The target is a YokE-like PH domain-containing protein from Bacillota.

Target sequence: MLNEAKVKQKETTEKKLAIIQDQFKAAGVSNLFGTKKEVVALPGILADNEVVKYATSGTVNGNTVLMLCTDMRVLFIDKGLMYGIRFTEIPLDMVNSVNYQKGLILGSISIVNGAVITQINSVTKETAPIMADAIKKARNEFIKPQQTVTQATPQKSTADELREFKSLMDDGILTQEEFTLKKKQLLGL

Starting minibinder sequence: QRIVRVRELPDDEAARRFLRFFRRLFRRRPSARLRIRLIEFDDGREQVRISHGNQTFIYDLEEFREMKPSELEELARAIERELLQ

Modelled complex:
Amino acid sequence: MLNEAKVKQKETTEKKLAIIQDQFKAAGVSNLFGTKKEVVALPGILADNEVVKYATSGTVNGNTVLMLCTDMRVLFIDKGLMYGIRFTEIPLDMVNSVNYQKGLILGSISIVNGAVITQINSVTKETAPIMADAIKKARNEFIKPQQTVTQATPQKSTADELREFKSLMDDGILTQEEFTLKKKQLLGL
Amino acid sequence: QRIVRVRELPDDEAARRFLRFFRRLFRRRPSARLRIRLIEFDDGREQVRISHGNQTFIYDLEEFREMKPSELEELARAIERELLQ
């Protein structure tokens, strides 16, 4: 009696997690050490149409984290305080630069967004360049969605696109910061 | 799963208790970047989300309901230190 809704919730979450894990496999994700709780949390963090491009575990300030690149953002996910989950997000259009270094066995990745530098350490030397390339590629595709090689439909006016993004912000789908960045990109600033 | 409802002034007792402790910690340093939300999903799950800038902490509301008042206060202090540092 109690929980047809809870059984259905569990089944839906398990299906979404399976899709995410298939995306990991397709991307060649090989290093998820110590991040099982963070992976299990992804169905509640990722949007329904968000696609994982690459992922790796590593450390940030001594804590084990899961780093993801998706078609929308870079995510760092780790355990919350006492309980729960924490994530830090950097929308792809807010990424200023991505760099990596390789040591003998391990590597690191640095992301700059505004005045903030985030460095993840203890990735493998093989995953560091793969993640950096995935982020650069995903950012390029995110910033230039209207420049597909295929025959383009007639372009919407910039005003129409801004109205659509404003509507998304008013609905709570975009933050004001995300809207401002998209407005700047659409206006060529 | 889809978000059905977002509330910034939750009517749940455990969430309101957490908010009372947390707001007291911020009483002379409010921030426009700080958001605290109760999120309801289409499958009936509810989460408390505490955001500042690009960081978000997520807790199941049922976890909040099961915490002792001292645990909620300890959590609020820990989150406040993390977000302000």

All structures and binding effects described here come from computation, not from measurement.

Binder Tyr59 hydrogen-bonds to the backbone of target Leu81 and rests against Tyr83 and Gly84, while binder Ala78 grazes Leu81. After the replacements Y59F and A78E, does predicted binding go down?

Result: Yes, it goes down, and the starting design remains the current lead. The binder shifts, and its Glu78 meets target Leu81. Phe59 keeps the old packing but lacks the hydroxyl for the hydrogen bond, a plausible cause that cannot be separated from A78E.

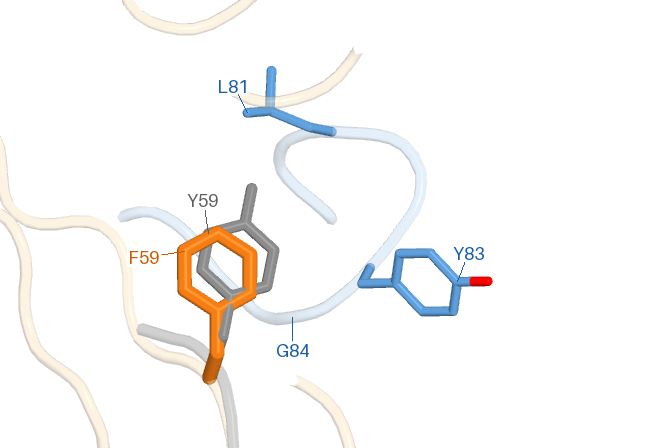
Y59F beside target Leu81, Tyr83 and Gly84, with the old side chain gray, the new one orange and target residues blue. Each close-up shows one of several predicted models, with close polar atoms joined by dashes; the text counts only contacts that most of the models share.

Binder Met67, in a loop, lies against target Tyr83. Does the M67L variant gain or lose predicted affinity compared with the current lead?

Result: Neither; affinity is about the same, and Met67 stays. Leucine makes the same contact, suggesting that either nonpolar side chain suits the aromatic ring.

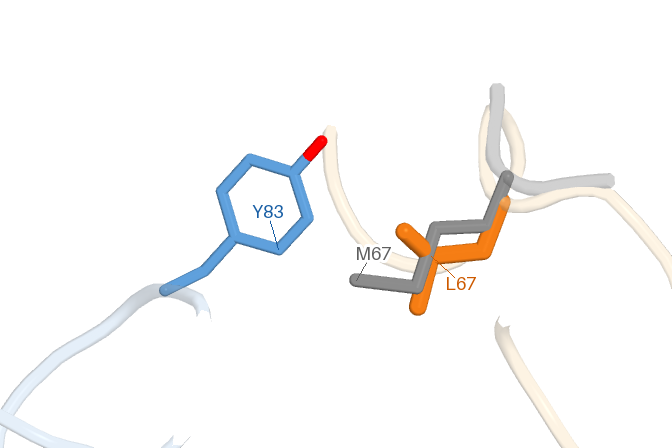
M67L beside target Tyr83.

Consider D43Q with E82D. Binder loop residue Asp43 contacts target Gln9, and binder Glu82, in helix 3, forms a salt bridge with target Arg86. Does the pair raise, lower or preserve modelled binding?

Result: It roughly preserves it, and neither replacement is kept. Gln43 touches target Ala5 and Lys6 as well as Gln9, without evident benefit. The shorter Asp82 retains the salt bridge, which may explain why it is tolerated.

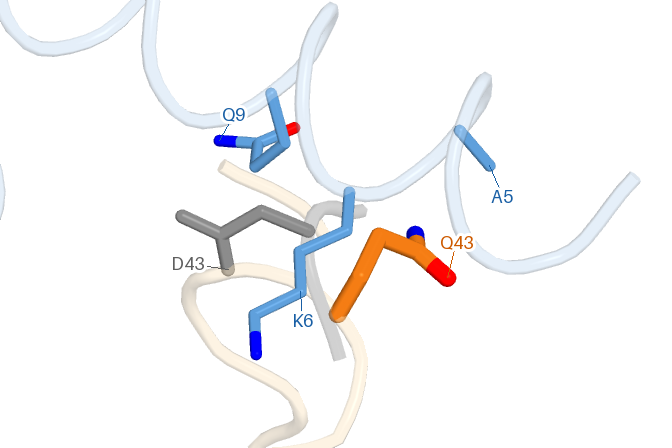
D43Q with target Ala5, Lys6 and Gln9.

Binder Tyr59, on strand 4, bonds to the target's Leu81 backbone and contacts Tyr83 and Gly84; binder Ala78, in helix 3, just reaches Leu81. Does expected binding fall after Y59L and A78H?

Result: Yes, it falls, and both are dropped. Leu59 retains only target Tyr83, while His78 meets Leu81. The binder shifts and loses other contacts along the target loop from Gly80 to Met82. A poorer fit to this loop is the likely cause, though either replacement could be responsible.

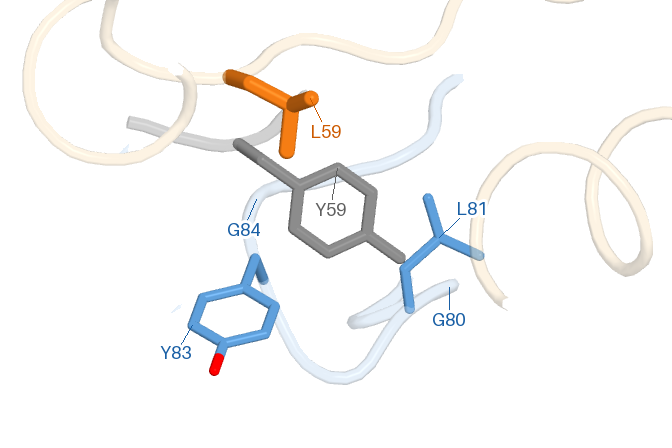
Y59L with target Gly80, Leu81, Tyr83 and Gly84.

Binder Glu74, in helix 3, brushes target Met82. Is the E74R variant predicted to gain or lose affinity against the current lead?

Result: Neither; affinity is essentially conserved, and Glu74 stays. Arg74 makes no lasting contact with the target, so the charge reversal probably lies too far out to matter.

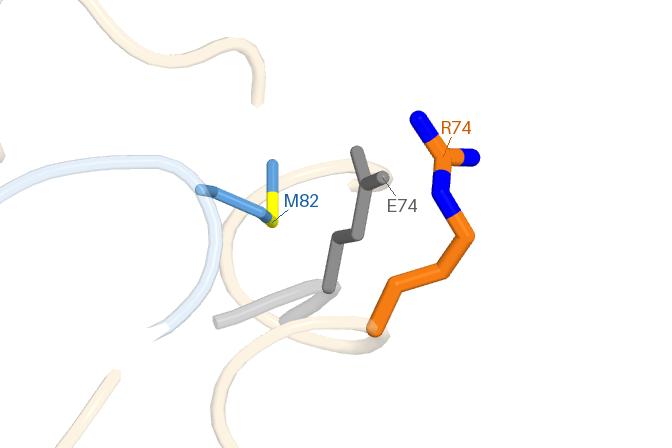
E74R near target Met82.

Consider N54L. Binder loop residue Asn54 lies against target Glu89 and hydrogen-bonds to its backbone through both main chain and side chain. Does the replacement raise, lower or preserve computed binding?

Result: It preserves it, more or less, and is not adopted. Leu54 keeps only the bond between backbones, while binder Arg2 gains a salt bridge with target Asp48. The asparagine side chain appears dispensable.

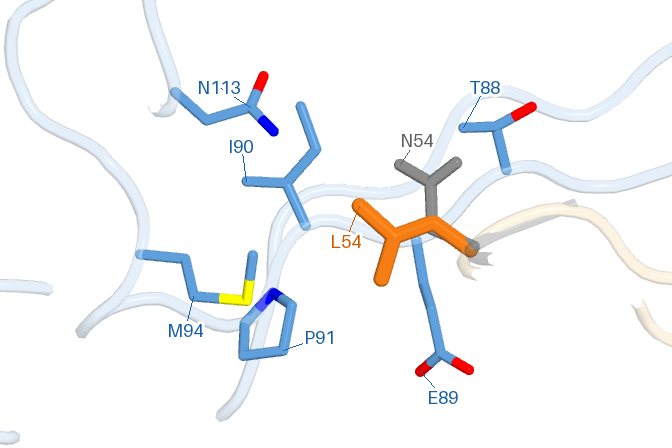
N54L with target residues including Thr88, Glu89 and Ile90.

On strand 4, binder Ile58 pairs its backbone with target Ile85 and leans on Phe87. In helix 3, binder Leu75 touches target Leu81 and Met82. After I58V and L75F, does predicted binding decline?

Result: Yes, it declines, so the current lead stands. Both positions keep their partners, and binder Gln1 adds a backbone hydrogen bond to target Asp48. The contacts do not explain the loss.

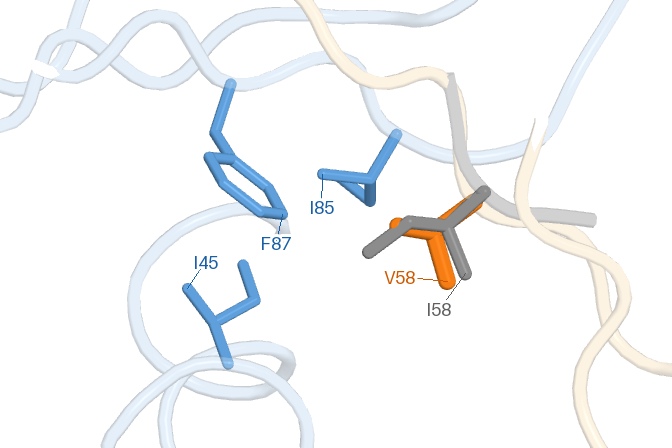
I58V with target Ile45, Ile85 and Phe87.

Binder Asp43 sits against target Gln9, and binder Glu71, in helix 3, skims target Met82. Does the variant with D43S and E71W gain or lose modelled affinity?

Result: Neither; it about matches the current lead and is set aside. Ser43 still touches target Gln9, and Trp71 settles against Met82. Extra nonpolar contact here seems to add little, unless the replacements offset each other.

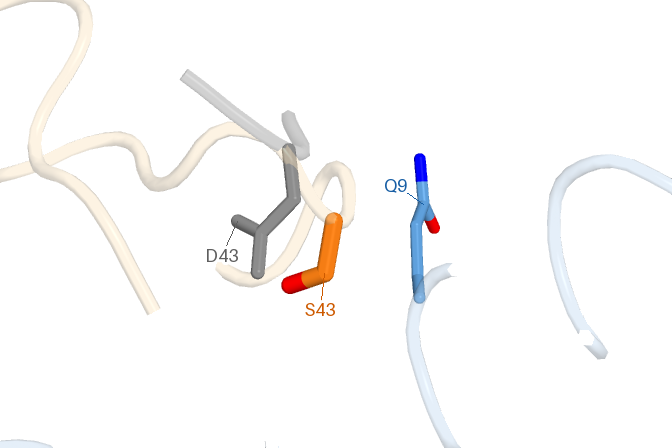
D43S beside target Gln9.

Consider Q1E with N54L. The binder's terminal Gln1 touches target Pro43 and hydrogen-bonds to its backbone, and binder Asn54 does likewise with target Glu89. Is the pair expected to raise, lower or preserve binding?

Result: It roughly preserves it, and neither is kept. In a shifted pose, Glu1 contacts target Gln9 and hydrogen-bonds to Thr13, perhaps making up for leaving Pro43. Leu54 again holds only the backbone bond.

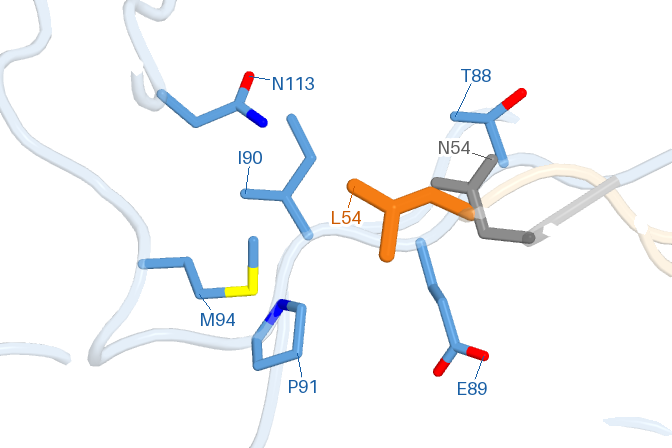
N54L in this variant, with target residues including Thr88, Glu89 and Ile90.

Binder Glu71 has only glancing contact with target Met82. Does computed binding drop after E71M?

Result: No, it stays about level, and Glu71 remains. The binder shifts, yet Met71 also hardly reaches target Met82. As with tryptophan, a less polar side chain here shows no clear advantage.

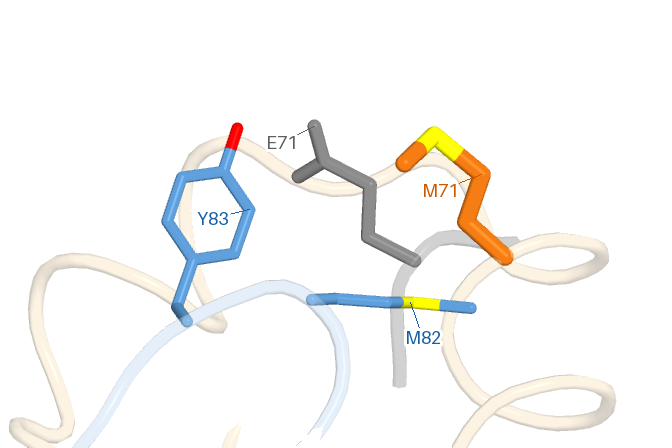
E71M near target Met82 and Tyr83.

Binder Ile58 bonds to the target's Ile85 backbone and rests on Phe87, while binder Leu75 meets target Leu81 and Met82. Does the variant with I58D and L75F gain or lose predicted affinity?

Result: It loses affinity and is discarded. The pose shifts, and Asp58 keeps the backbone bond but leaves target Phe87; Phe75 retains the leucine's partners. A charge probably suits this nonpolar patch poorly, but L75F, shared with an earlier weakened variant, may also contribute.

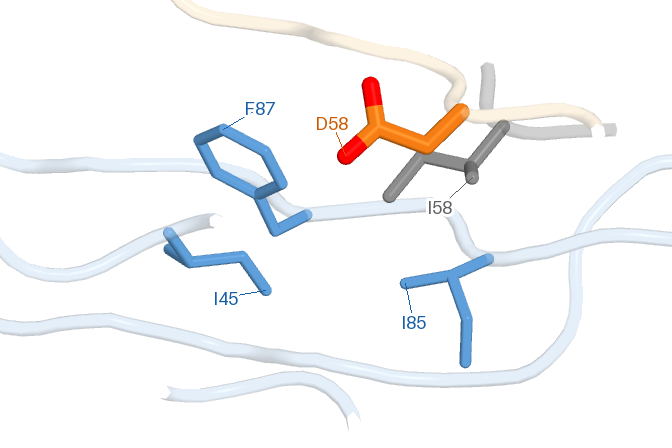
I58D with target Ile45, Ile85 and Phe87.

Consider D43N, in the binder loop where Asp43 touches Gln9 of a target helix. Does it raise, lower or preserve predicted binding?

Result: It raises it, and this variant becomes the current lead. Asn43 keeps target Gln9 and adds a hydrogen bond to Thr12. Binder Gln1, Phe41 and Glu62 gain contacts with target Lys16, Gly44 and Lys6, respectively, while binder Arg45 and Gln55 lose their packing. Glutamine and serine also removed the charge, in paired variants, without a gain, so asparagine's particular reach and hydrogen bonding probably matter.

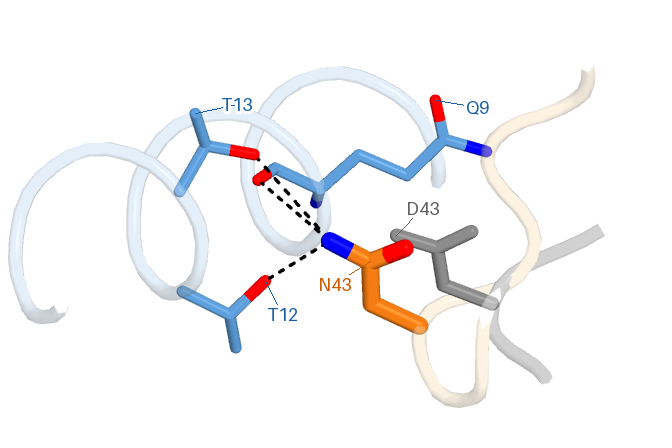
D43N with target Gln9, Thr12 and Thr13.

Binder Tyr59 bonds to the target's Leu81 backbone and lies against Tyr83 and Gly84, which binder Glu63 grazes from helix 2. After Y59F and E63Y, does modelled binding go down?

Result: Yes, it goes down, and neither is kept. Phe59 loses the hydrogen bond, Tyr63 remains marginal, and binder Gln1 loses its contacts as the pose shifts. The missing hydroxyl is common to all the weakened position 59 variants, making it a likely cause, although none isolates it.

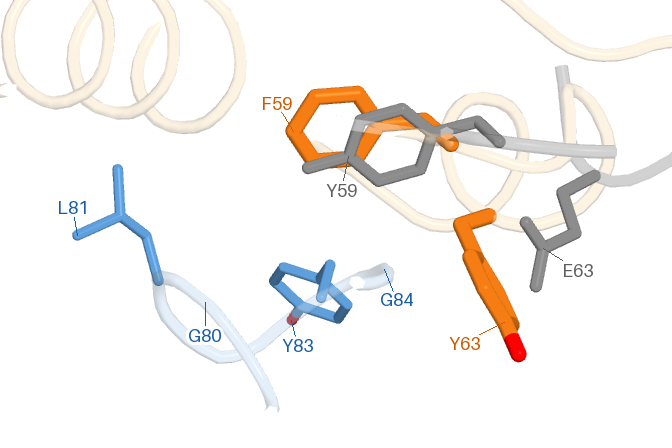
Y59F and E63Y with target Gly80, Leu81, Tyr83 and Gly84.

In the current lead, Gln1 hydrogen-bonds to target Thr13 and Lys16 and touches Pro43, while binder Leu75 contacts target Leu81 and Met82. Does the variant with Q1V and L75F gain or lose computed affinity?

Result: It loses affinity and is dropped. The binder shifts, with Val1 touching target Thr12 and bonding through its backbone to Lys16 and Asp48. Phe75 keeps the same neighbors. Every variant carrying L75F has now fared worse, hinting that the ring is too bulky, though valine's loss of target Pro43 could also count.

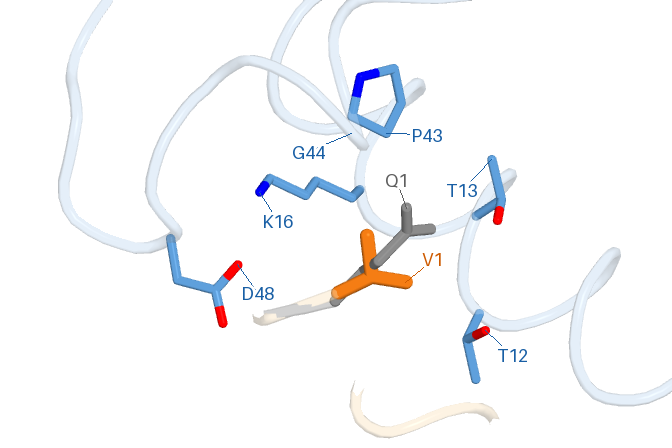
Q1V with target residues including Thr12, Lys16, Pro43 and Asp48.

Consider Q47Y, on binder strand 3, where Gln47 lightly brushes target Gly44. Does it raise, lower or preserve expected binding?

Result: It lowers it sharply, so Gln47 stays. Tyr47 finds no stable target contact. Binder Asn43 loses its bond to target Thr12, and binder Gln1 lets go of target Thr13 and Pro43. The large ring may act indirectly, unsettling this end of the interface.

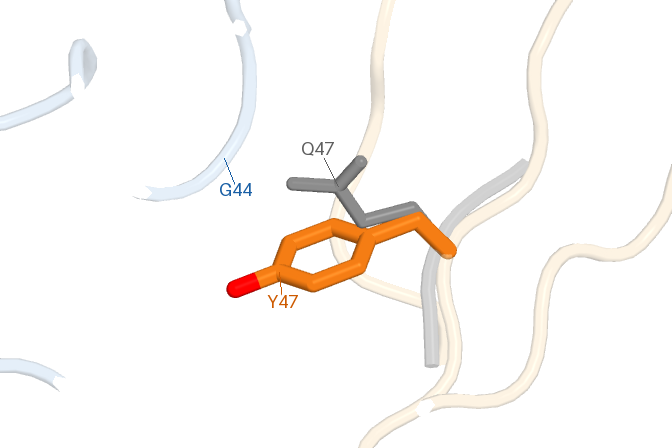
Q47Y near target Gly44.

Binder Phe26, in helix 1, has no persistent contact with the target. Does predicted binding weaken after F26K?

Result: No, it stays about level, and the current lead is unchanged. Lys26 also makes no lasting contact, which probably explains the tolerance. New contacts elsewhere, with target Thr88 and Tyr83, bring no clear gain.

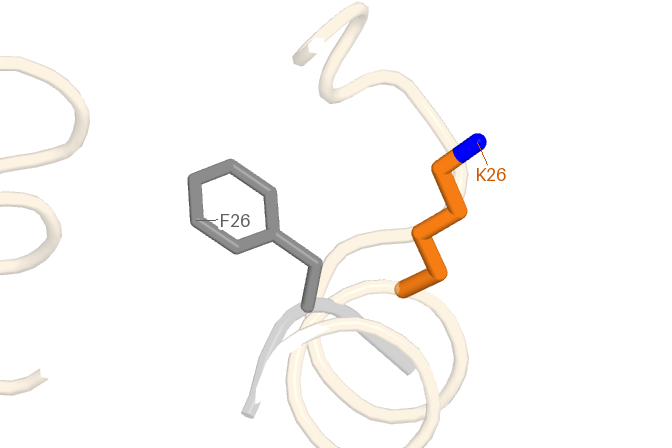
F26K, with no target residue close enough to draw.

Binder Phe41, on strand 2, rests on target Gly44. Binder Thr56, on strand 4, lies against target Phe87 and pairs with its backbone. Does the variant with F41Y and T56L gain or lose modelled affinity?

Result: It loses a great deal and is discarded. No reliable bound arrangement emerges, so the new contacts are unknown. Leucine might disturb the strand pairing, or the added hydroxyl might fit poorly near target Gly44, but both ideas are speculative.

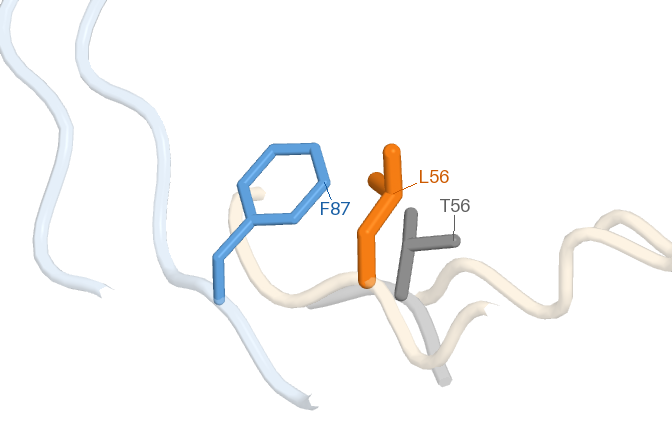
T56L with target Phe87.

Consider Q1M with R7Q. Binder Gln1 bonds to target Thr13 and Lys16 and touches Pro43, whereas binder Arg7, on strand 1, has no regular target partner. Does the pair raise, lower or preserve predicted binding?

Result: It raises it, and both replacements join the current lead. Met1 nestles against target Thr13 and Pro43, with backbone bonds to Lys16 and Asp48, and binder Arg45 regains target Gln9. A flexible nonpolar chain plausibly suits the threonine methyl and proline ring, although R7Q, still without a steady contact, may contribute.

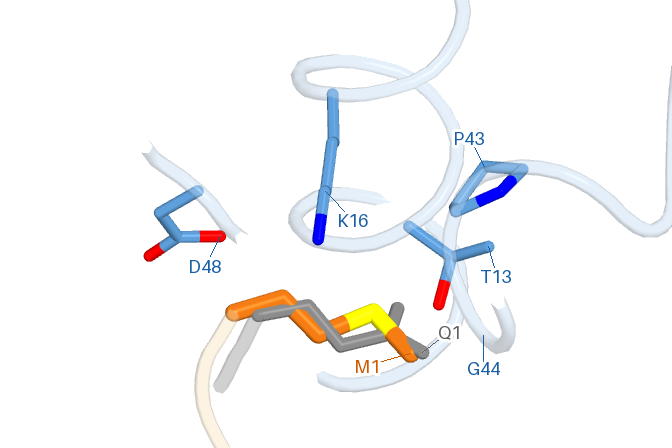
Q1M with target Thr13, Lys16, Pro43, Gly44 and Asp48.

The best design overall carries Q1M, R7Q and D43N. It is predicted to bind far better than the start, and its modelled interface is confident.

Final sequence: MRIVRVQELPDDEAARRFLRFFRRLFRRRPSARLRIRLIEFDNGREQVRISHGNQTFIYDLEEFREMKPSELEELARAIERELLQ

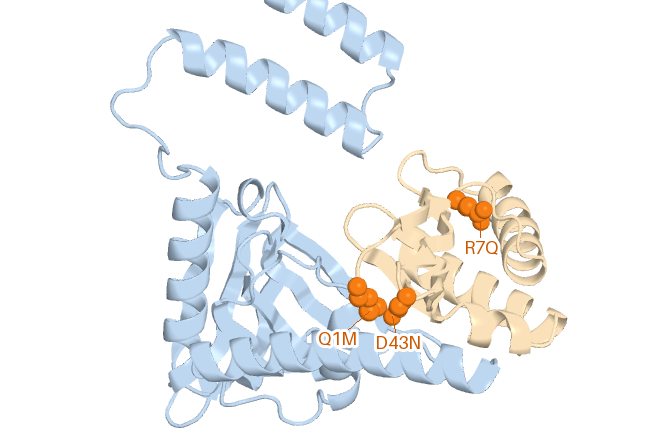
The final complex, with the target pale blue, the binder pale orange and the side chains that differ from the start as orange spheres.

The predictions favor a binder whose backbone at positions 54, 56 and 58 pairs with target Glu89, Phe87 and Ile85, with a nonpolar Ile58 against target Ile45 and Phe87. Binder Phe57, Tyr59, Leu75 and Ile79, with methionine or leucine at 67, cover the target loop from Gly80 to Gly84, and the Tyr59 hydroxyl appears worth keeping. Either acidic residue at binder position 82 can pair with target Arg86. At the other end of the interface, the predictions favor binder Asn43, bonding to target Thr12, and binder Met1, tried only together with Gln7, against target Thr13 and Pro43.

They argue most strongly against tyrosine at binder position 47 and against F41Y combined with T56L. Replacing Tyr59, shrinking or charging Ile58, and enlarging Leu75 to phenylalanine also look unfavorable, though each appears only in paired replacements. The changes tried at binder positions 26, 54, 71 and 74 make little predicted difference.